The binder covered a largely helical face of a DALR domain-containing protein from Bacillales, where nonpolar side chains lay among polar and charged ones, with loops alongside. The binder itself was a 63-residue, three-helix minibinder.

Target sequence: LMISVHYRSPINYNLELVESARSGLERIRNSYQLIEERAQIATNIENQQTYIDQIDAILNRFETVMNDDFNTANAITAWYDLAKLANKYVLENTTSTEVIDKFKAVYQIFSDVLGVPLKSKNADELLDEDVEKLIEERNEARKNKDFARADEIRDMLKSQNIILEDTPQGVRFKRG

Starting binder: SAEDEEEEEYRAILIMIALAARYQIEEGEEGSESQKEFLAELERLLANGSDEERKEFLERIAQ

Predicted starting complex, target first:
């Protein structure tokens, strides 16, 4: 593009805003996806109250700013802080069902209040529940030595951008 | 339906755009008149606009 760019042009402002919006939505949705993936192998473990406390602090800040003049600009930064904490948490060697459920509950609250869905609701996209059922079918096929069916299920999930990972704790999936 | 999902996605993106615009205006440097007008138009669109109007707006500003 050879056109000189006016630094105060509405077009440049709009492109910056669109990019910022896409980036923010991606941060929220990708961090939520990681929580869902980690949930597949979460266990009932102790000594993670510090994460519960941090999630509660973020939720309290969100509620405080929304009760104070509906400050949505500061509410979204609380959501970004939650996403940052979620990204950190999924890197722990072990994760607890309690902390995972807490993340999910708070993400849902922020989604409901701000009107931003946690996932793109594509009619062709498999729901996580459906993916989990296919994983169970694949496990059963492998148990019965029906490897052709197991490969078929893996390939179908891959065509939907769903990648299976065999871990010592079990089979998990992630969305591409 | 696929149309309902597409419309929800356009709305979600527009909501995020409005949040980003509001944040920039509130971050301390007084927004230009055109930035304030853009935010006001977007907020009216989110409150009262049709799904087709929202789609057209997003397509226009994403060019």
């Amino acid at each position: 593009l050879m056109i000189s760019v006016h630094y105060r042009s509405p077009i440049n402002y709009n492109l910056e805003l669109v990019e910022s919006a896409r980036s923010g939505l991606e941060r929220i949705r990708n961090s939520y996806q990681l929580i869902e993936e980690r949930a597949q192998i979460a266990t009932n473990i102790e000594n993670q109250q510090t994460y519960i406390d941090q999630i509660d602090a973020i939720l309290n800040r969100f509620e405080t700013v929304m009760n104070d003049d509906f400050n949505t600009a500061n509410a979204i930064t609380a959501w970004y802080d939650l996403a940052k904490l979620a990204n950190k948490y999924v890197l722990e060697n072990t994760t607890s069902t309690e902390v995972i459920d807490k993340f999910k509950a708070v993400y849902q609250i922020f989604s409901d209040v701000l009107g931003v869905p946690l996932k793109s609701k594509n009619a062709d996209e498999l729901l996580d529940e459906d993916v989990e059922k296919l994983i169970e079918e694949r496990n059963e096929a492998r148990k019965n030595k029906d490897f052709a069916r197991a490969d078929e299920i893996r390939d179908m999930l891959k065509s939907q951008n769903i990648i299976l990972e065999d871990t010592p704790q079990g089979v998990r999936f992630k969305r591409g | 339906s696929a149309e309902d999902e597409e419309e929800e996605e356009y709305r979600a993106i527009l909501i995020m755009i409005a949040l980003a615009a509001r944040y920039q205006i509130e971050e301390g440097e007084e927004g230009s008149e055109s930035q304030k007008e853009f935010l006001a138009e977007l907020e009216r669109l989110l409150a009262n606009g049709s799904d087709e109007e929202r789609k057209e707006f997003l397509e226009r500003i994403a060019q």

All structures and outcomes here were computed, and none was measured. Each mutant was built on the current lead, the best design up to that point, and compared with it.

For E5H+M16E+L19M, predicted affinity fell far below that of the starting design. The mutant could not be placed reliably on the target. Binder M16 had lain among target A21, G24, L25, I76, Y80 and V116, so a charge in this greasy pocket was the likeliest culprit, though three swaps shared the blame.

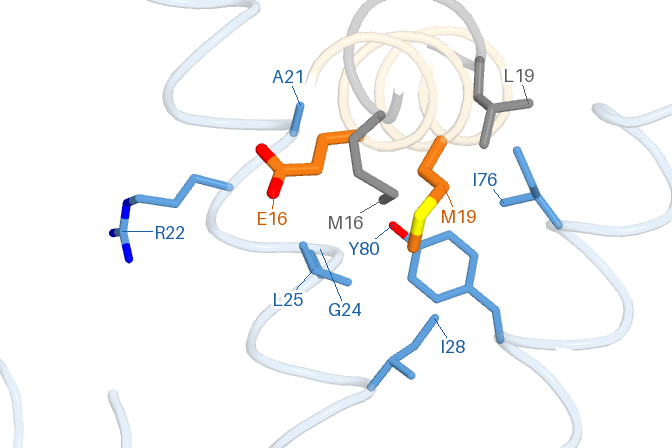
M16E and L19M near target L25, I76 and Y80, with old side chains gray, new ones orange and target residues blue. These views use one predicted model apiece and draw its polar contacts as dashes; the description keeps to bonds found in a majority of the models.

E5Q+A20I gave a binder predicted to be much tighter, and it became the current lead. Binder A20 had only grazed target L17 and S20, whereas isoleucine rested against both and reached target A21. Binder Q5 kept target K121 but lost N122. Filling spare room with nonpolar bulk probably helped, although neither swap was tested alone.

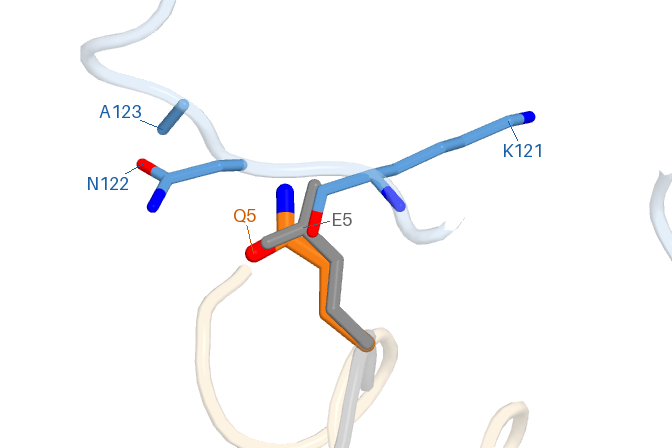
E5Q beside target K121, N122 and A123.

Swapping in I15F+L19R was expected to leave a far weaker binder. No dependable binding arrangement emerged. Binder I15 had sat against target G115 and V116, and binder L19 against target T72, I76 and L114. A rigid ring and a long cation may both have suited these aliphatic sites poorly.

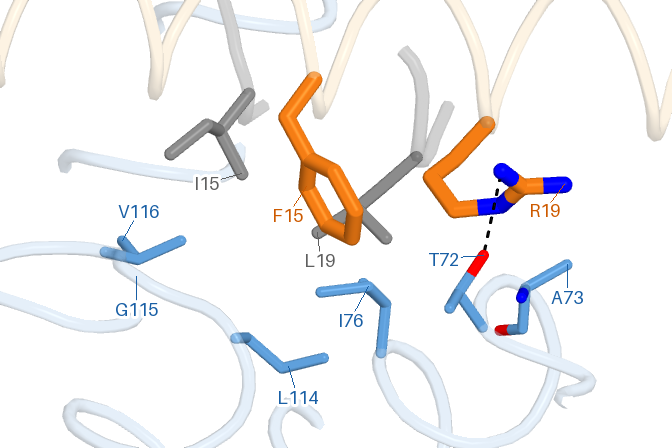
L19R and I15F near target T72, I76, L114 and V116.

Y23R+Q24E was likely a wash for predicted affinity, so the current lead stayed. Like tyrosine, binder R23 touched target A73, and it also met I76 and hydrogen-bonded to T77. Binder E24 gave up glutamine's hydrogen bond to target Y13. Either the changes offset each other or neither mattered much.

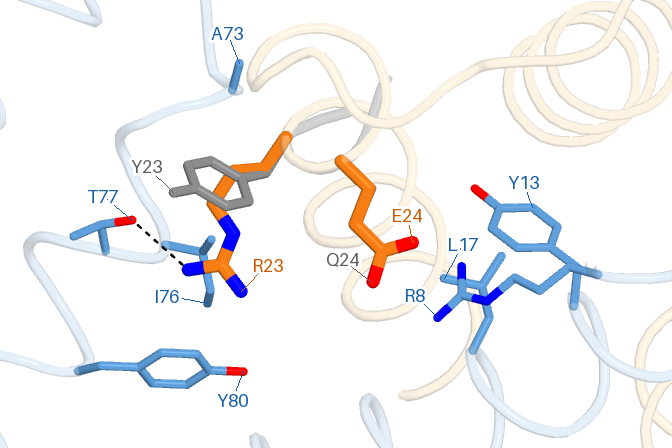
Y23R and Q24E near target Y13, A73, I76 and T77.

With Q24L+Q35E, predicted affinity held steady. Leucine at binder position 24 could not hydrogen-bond to target Y13 and only brushed target L17, while binder E35 still leaned on Y13. That hydrogen bond again looked dispensable.

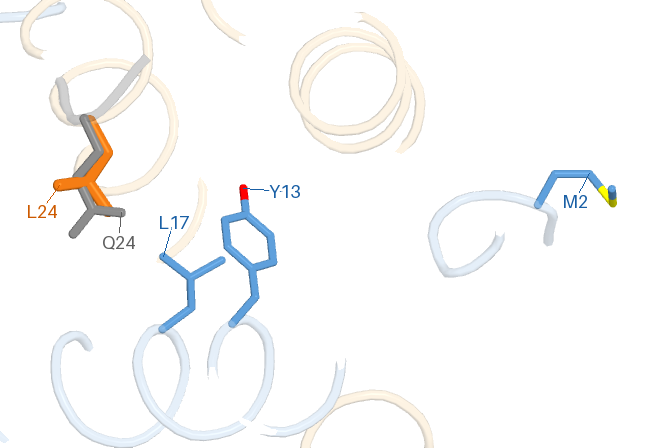
Q24L near target Y13 and L17.

I15T+A62S came out on a par with the current lead in modelled binding. Binder T15, smaller but still beta-branched, kept target V116 and let go of G115. Binder position 62 stayed at the fringe, hardly reaching target L15, V18 and R22, which may explain why it accepted a hydroxyl.

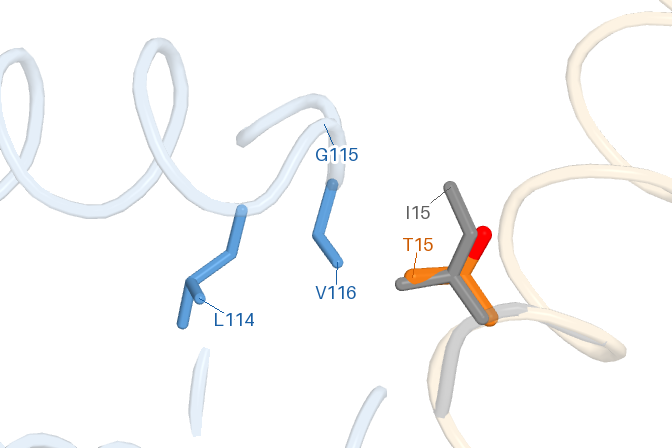
I15T beside target L114, G115 and V116.

Introducing R22K+I61M was predicted to leave an equally good binder. Binder K22 preserved arginine's hydrogen bond to target T72. Binder M61 extended from target V18 to N14 and L17, but binder I13 and A21 lost contacts, perhaps cancelling any gain.

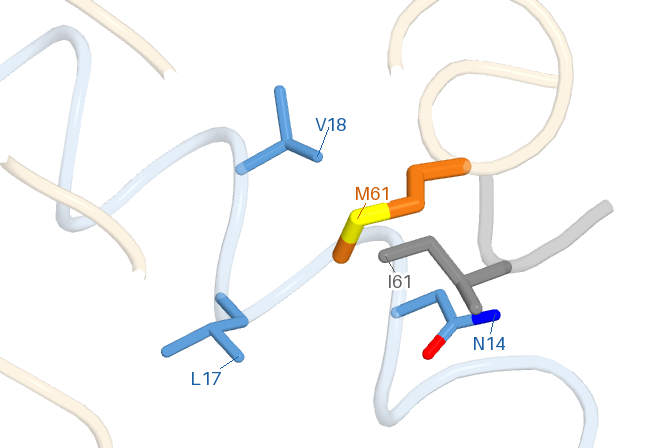
I61M near target N14, L17 and V18.

M16Y+Q63F was likely a major setback for predicted binding, and no trustworthy complex was obtained. Binder Q63 had scarcely met target L15, whereas M16 filled the pocket, which in the current lead included target I28. A stiff tyrosine probably could not follow the contours that flexible methionine did.

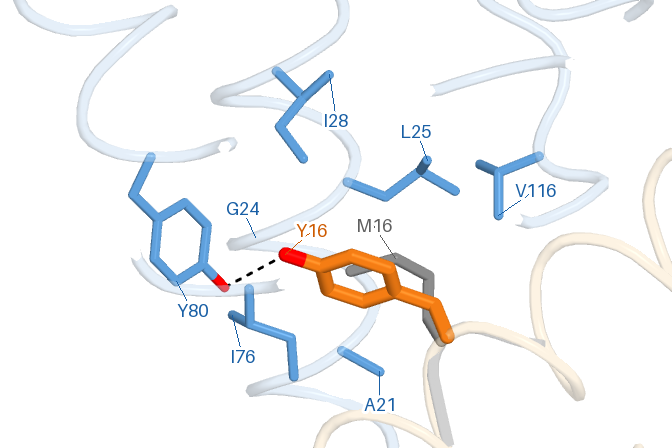
M16Y among target A21, L25, I28, I76 and Y80.

Under E9Q+L19I, predicted affinity dropped sharply. Binder E9's salt bridge to target R29 became a neutral hydrogen bond. Binder I19 kept target T72 and I76 but missed L114, and binder M16 lost target I28 and Y80. Both swaps looked conservative, yet charge and branching may each have mattered.

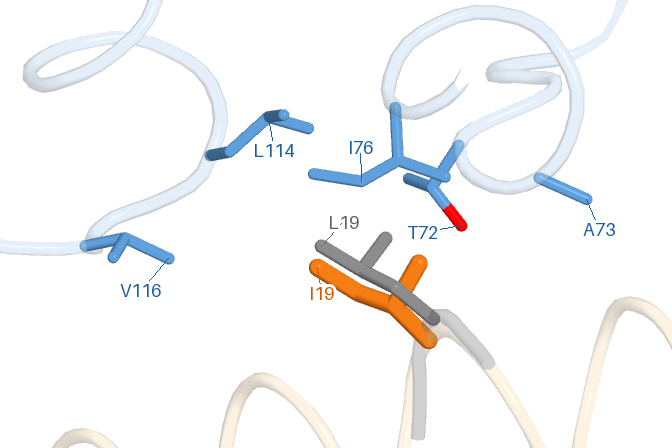
L19I near target T72, I76 and L114.

Q5H+I15Y+I17V yielded a binder modelled as much looser. Binder H5 and V17 kept their predecessors' partners. Binder Y15, however, traded target G115 and V116 for L114, and neighbouring M16 lost V116 too, suggesting that the ring disturbed the fit against this target loop.

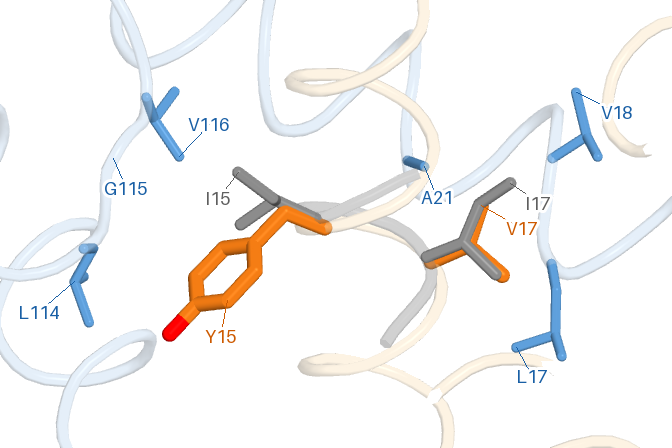
I17V and I15Y near target L17, V18, L114 and V116.

Swapping in A21N+Q35K was expected to weaken binding. Binder N21 stayed against target L17 and hydrogen-bonded to target Y13, while binder Q24 lost its own bond to that tyrosine. Binder K35 still touched Y13. The contacts did not clearly explain the decline.

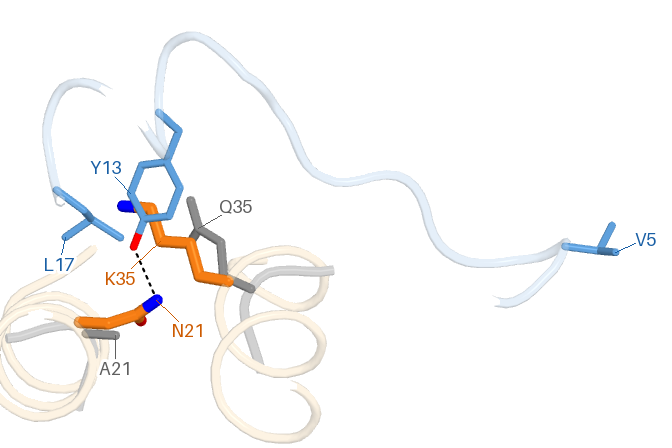
A21N and Q35K near target Y13 and L17.

I15T+Q24L+F38V was likely a large step back in predicted affinity. Binder T15 and L24 shed the same contacts as in earlier, neutral mutants. Suspicion therefore fell on binder position 38, where phenylalanine had reached target L17 and the shorter valine only skimmed target P10 and N14. The combination itself could also have been at fault.

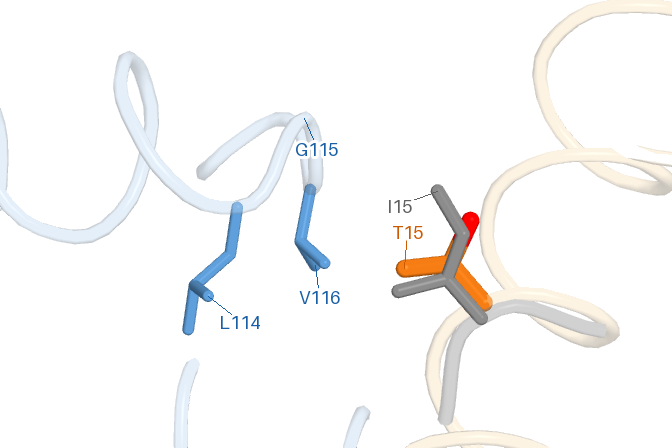
I15T next to target L114, G115 and V116.

For L19R+Q24E+I61Y, computed affinity was greatly diminished. Binder R19 retained leucine's partners and added hydrogen bonds involving backbone at target T72, A73 and L114. Binder E24 still bonded to target Y13, and binder Y61 spread from target V18 to N14 and L15. The added contacts may not have repaid the cost of putting a charge against nonpolar side chains.

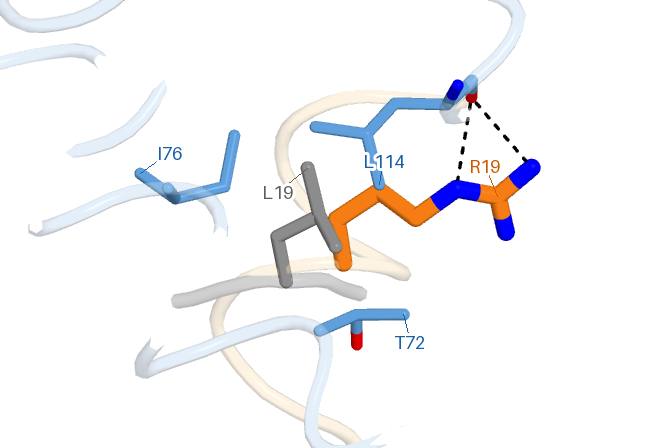
L19R among target T72, I76 and L114.

E30D+F38P+Q63R made a binder predicted to be looser. Binder positions 30 and 63 had offered little contact to lose. Proline at binder position 38 abandoned target L17 and may have distorted the second helix, since nearby Q35 also left target Y13.

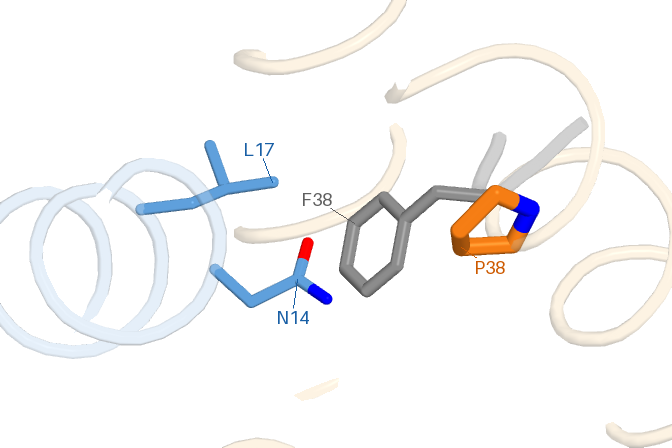
F38P near target N14 and L17.

Bringing in A12Q+E27R was expected to leave a much weaker binder. Binder position 27 had no lasting target contact either way. Binder A12 had lightly touched target L25, R29, V116 and P117; glutamine hydrogen-bonded to R29 and pressed on P117. Binder I13 meanwhile lost target R22 and L25, so the larger side chain may have crowded the helix.

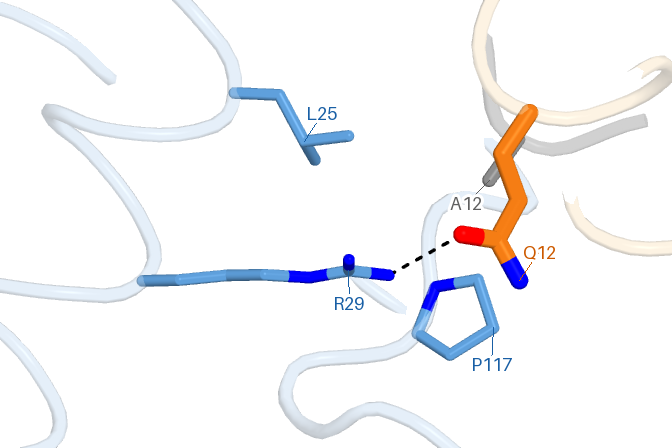
A12Q near target L25, R29 and P117.

I17A+G31L+A62S was likely an improvement in predicted binding, and it became the current lead. Binder A17 kept target L17 but released target V18 and A21. In the binder's loop, L31 met target Y13, which glycine had not steadily reached, and binder L39 joined it. Binder S62 remained marginal. Better nonpolar cover of Y13 was a plausible cause, though no swap was isolated.

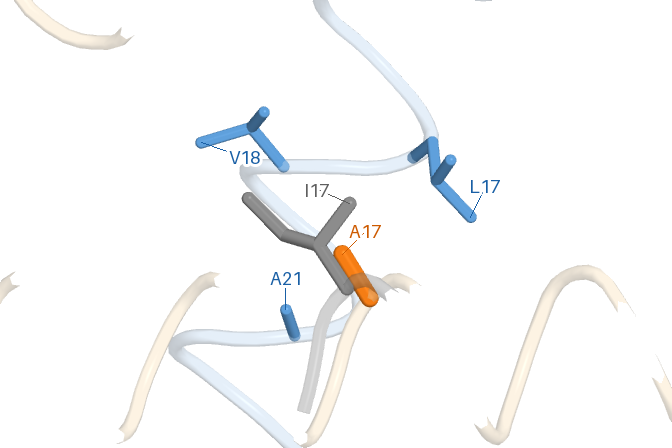
I17A near target L17, V18 and A21.

With M16V+A21L+S34V, predicted affinity fell steeply. Binder L21 and V34 kept their respective partners, target L17 and P10. Binder V16 reached only target A21 and V116, apparently too short to fill methionine's pocket, and binder L31 also slipped off target Y13.

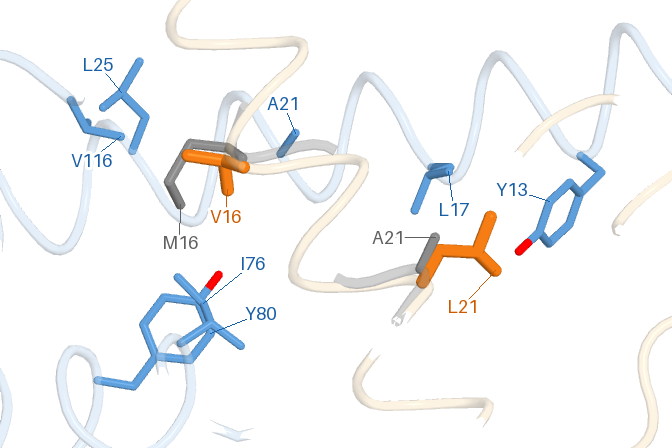
M16V and A21L near target L17, L25, I76 and Y80.

Q5M+I13L+R22Q produced a binder modelled as looser. Binder M5 added target A123 to K121 and N122, and binder L13 added target A21 to R22. Binder Q22, however, lacked the hydrogen bond to target T72 that both arginine and lysine had made, a possible source of the decline.

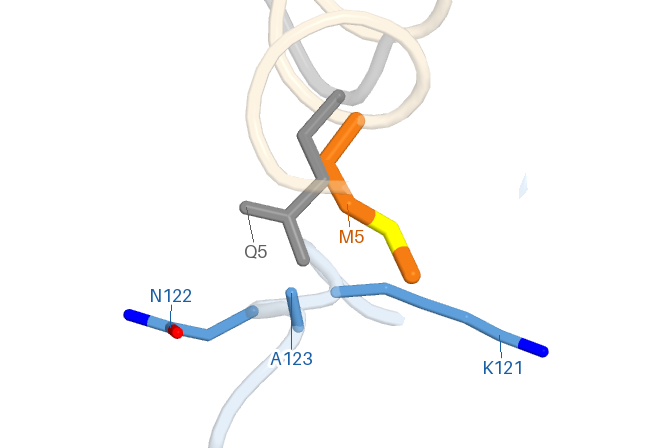
Q5M beside target K121, N122 and A123.

Swapping in I13V+I15Y+I20K was predicted to weaken the binder. Binder V13 gained target L25, while binder Y15 exchanged target G115 for L114. Binder K20 hydrogen-bonded to target S20 but left target A21. Binder M16 and L19 also lost partners, so the ring, the charge or both may have unsettled the nonpolar centre.

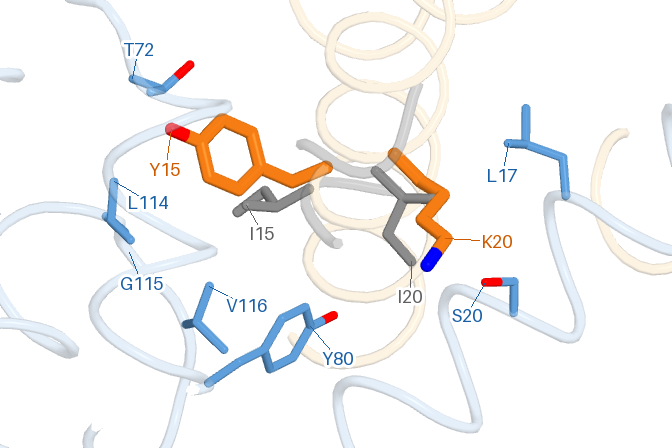
I20K and I15Y near target L17, S20, L114 and V116.

The best design overall carried E5Q+A20I and I17A+G31L+A62S. It had a confidently modelled interface and was predicted to bind far better than the start.

Final binder: SAEDQEEEEYRAILIMAALIARYQIEEGEELSESQKEFLAELERLLANGSDEERKEFLERISQ

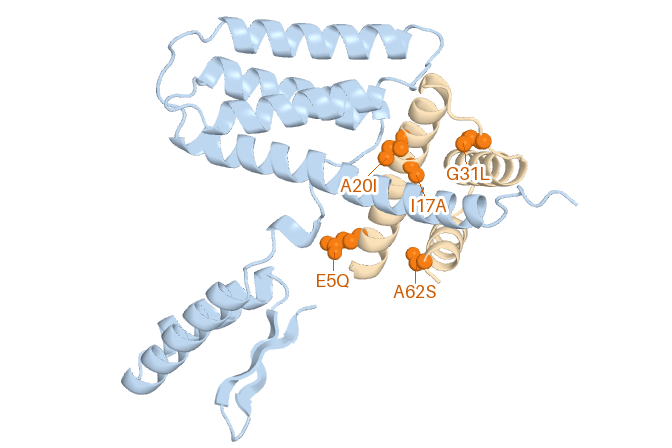
The final complex, with the target pale blue, the binder pale orange and side chains that differ from the start as orange spheres.

The predictions favored a nonpolar centre on the binder's first helix: methionine at 16 in the pocket lined by target L25, I28, I76, Y80 and V116, leucine at 19 against target T72, I76 and L114, and isoleucine at 20 over target L17 and A21. Binder position 15 suited a beta-branched residue, and alanine served at 12, 17 and 21.

Around that centre, they favored binder E9 facing target R29, arginine or lysine at binder position 22 bonding to target T72, leucine at 31 on target Y13, and phenylalanine at 38. Binder positions 23, 24 and 62 appeared permissive. Since swaps always came in groups, these preferences were inferences. On that evidence, the things to avoid were replacing binder M16 or L19, placing a ring at 15, enlarging 12, shrinking 38, and trading nonpolar fit for extra hydrogen bonds.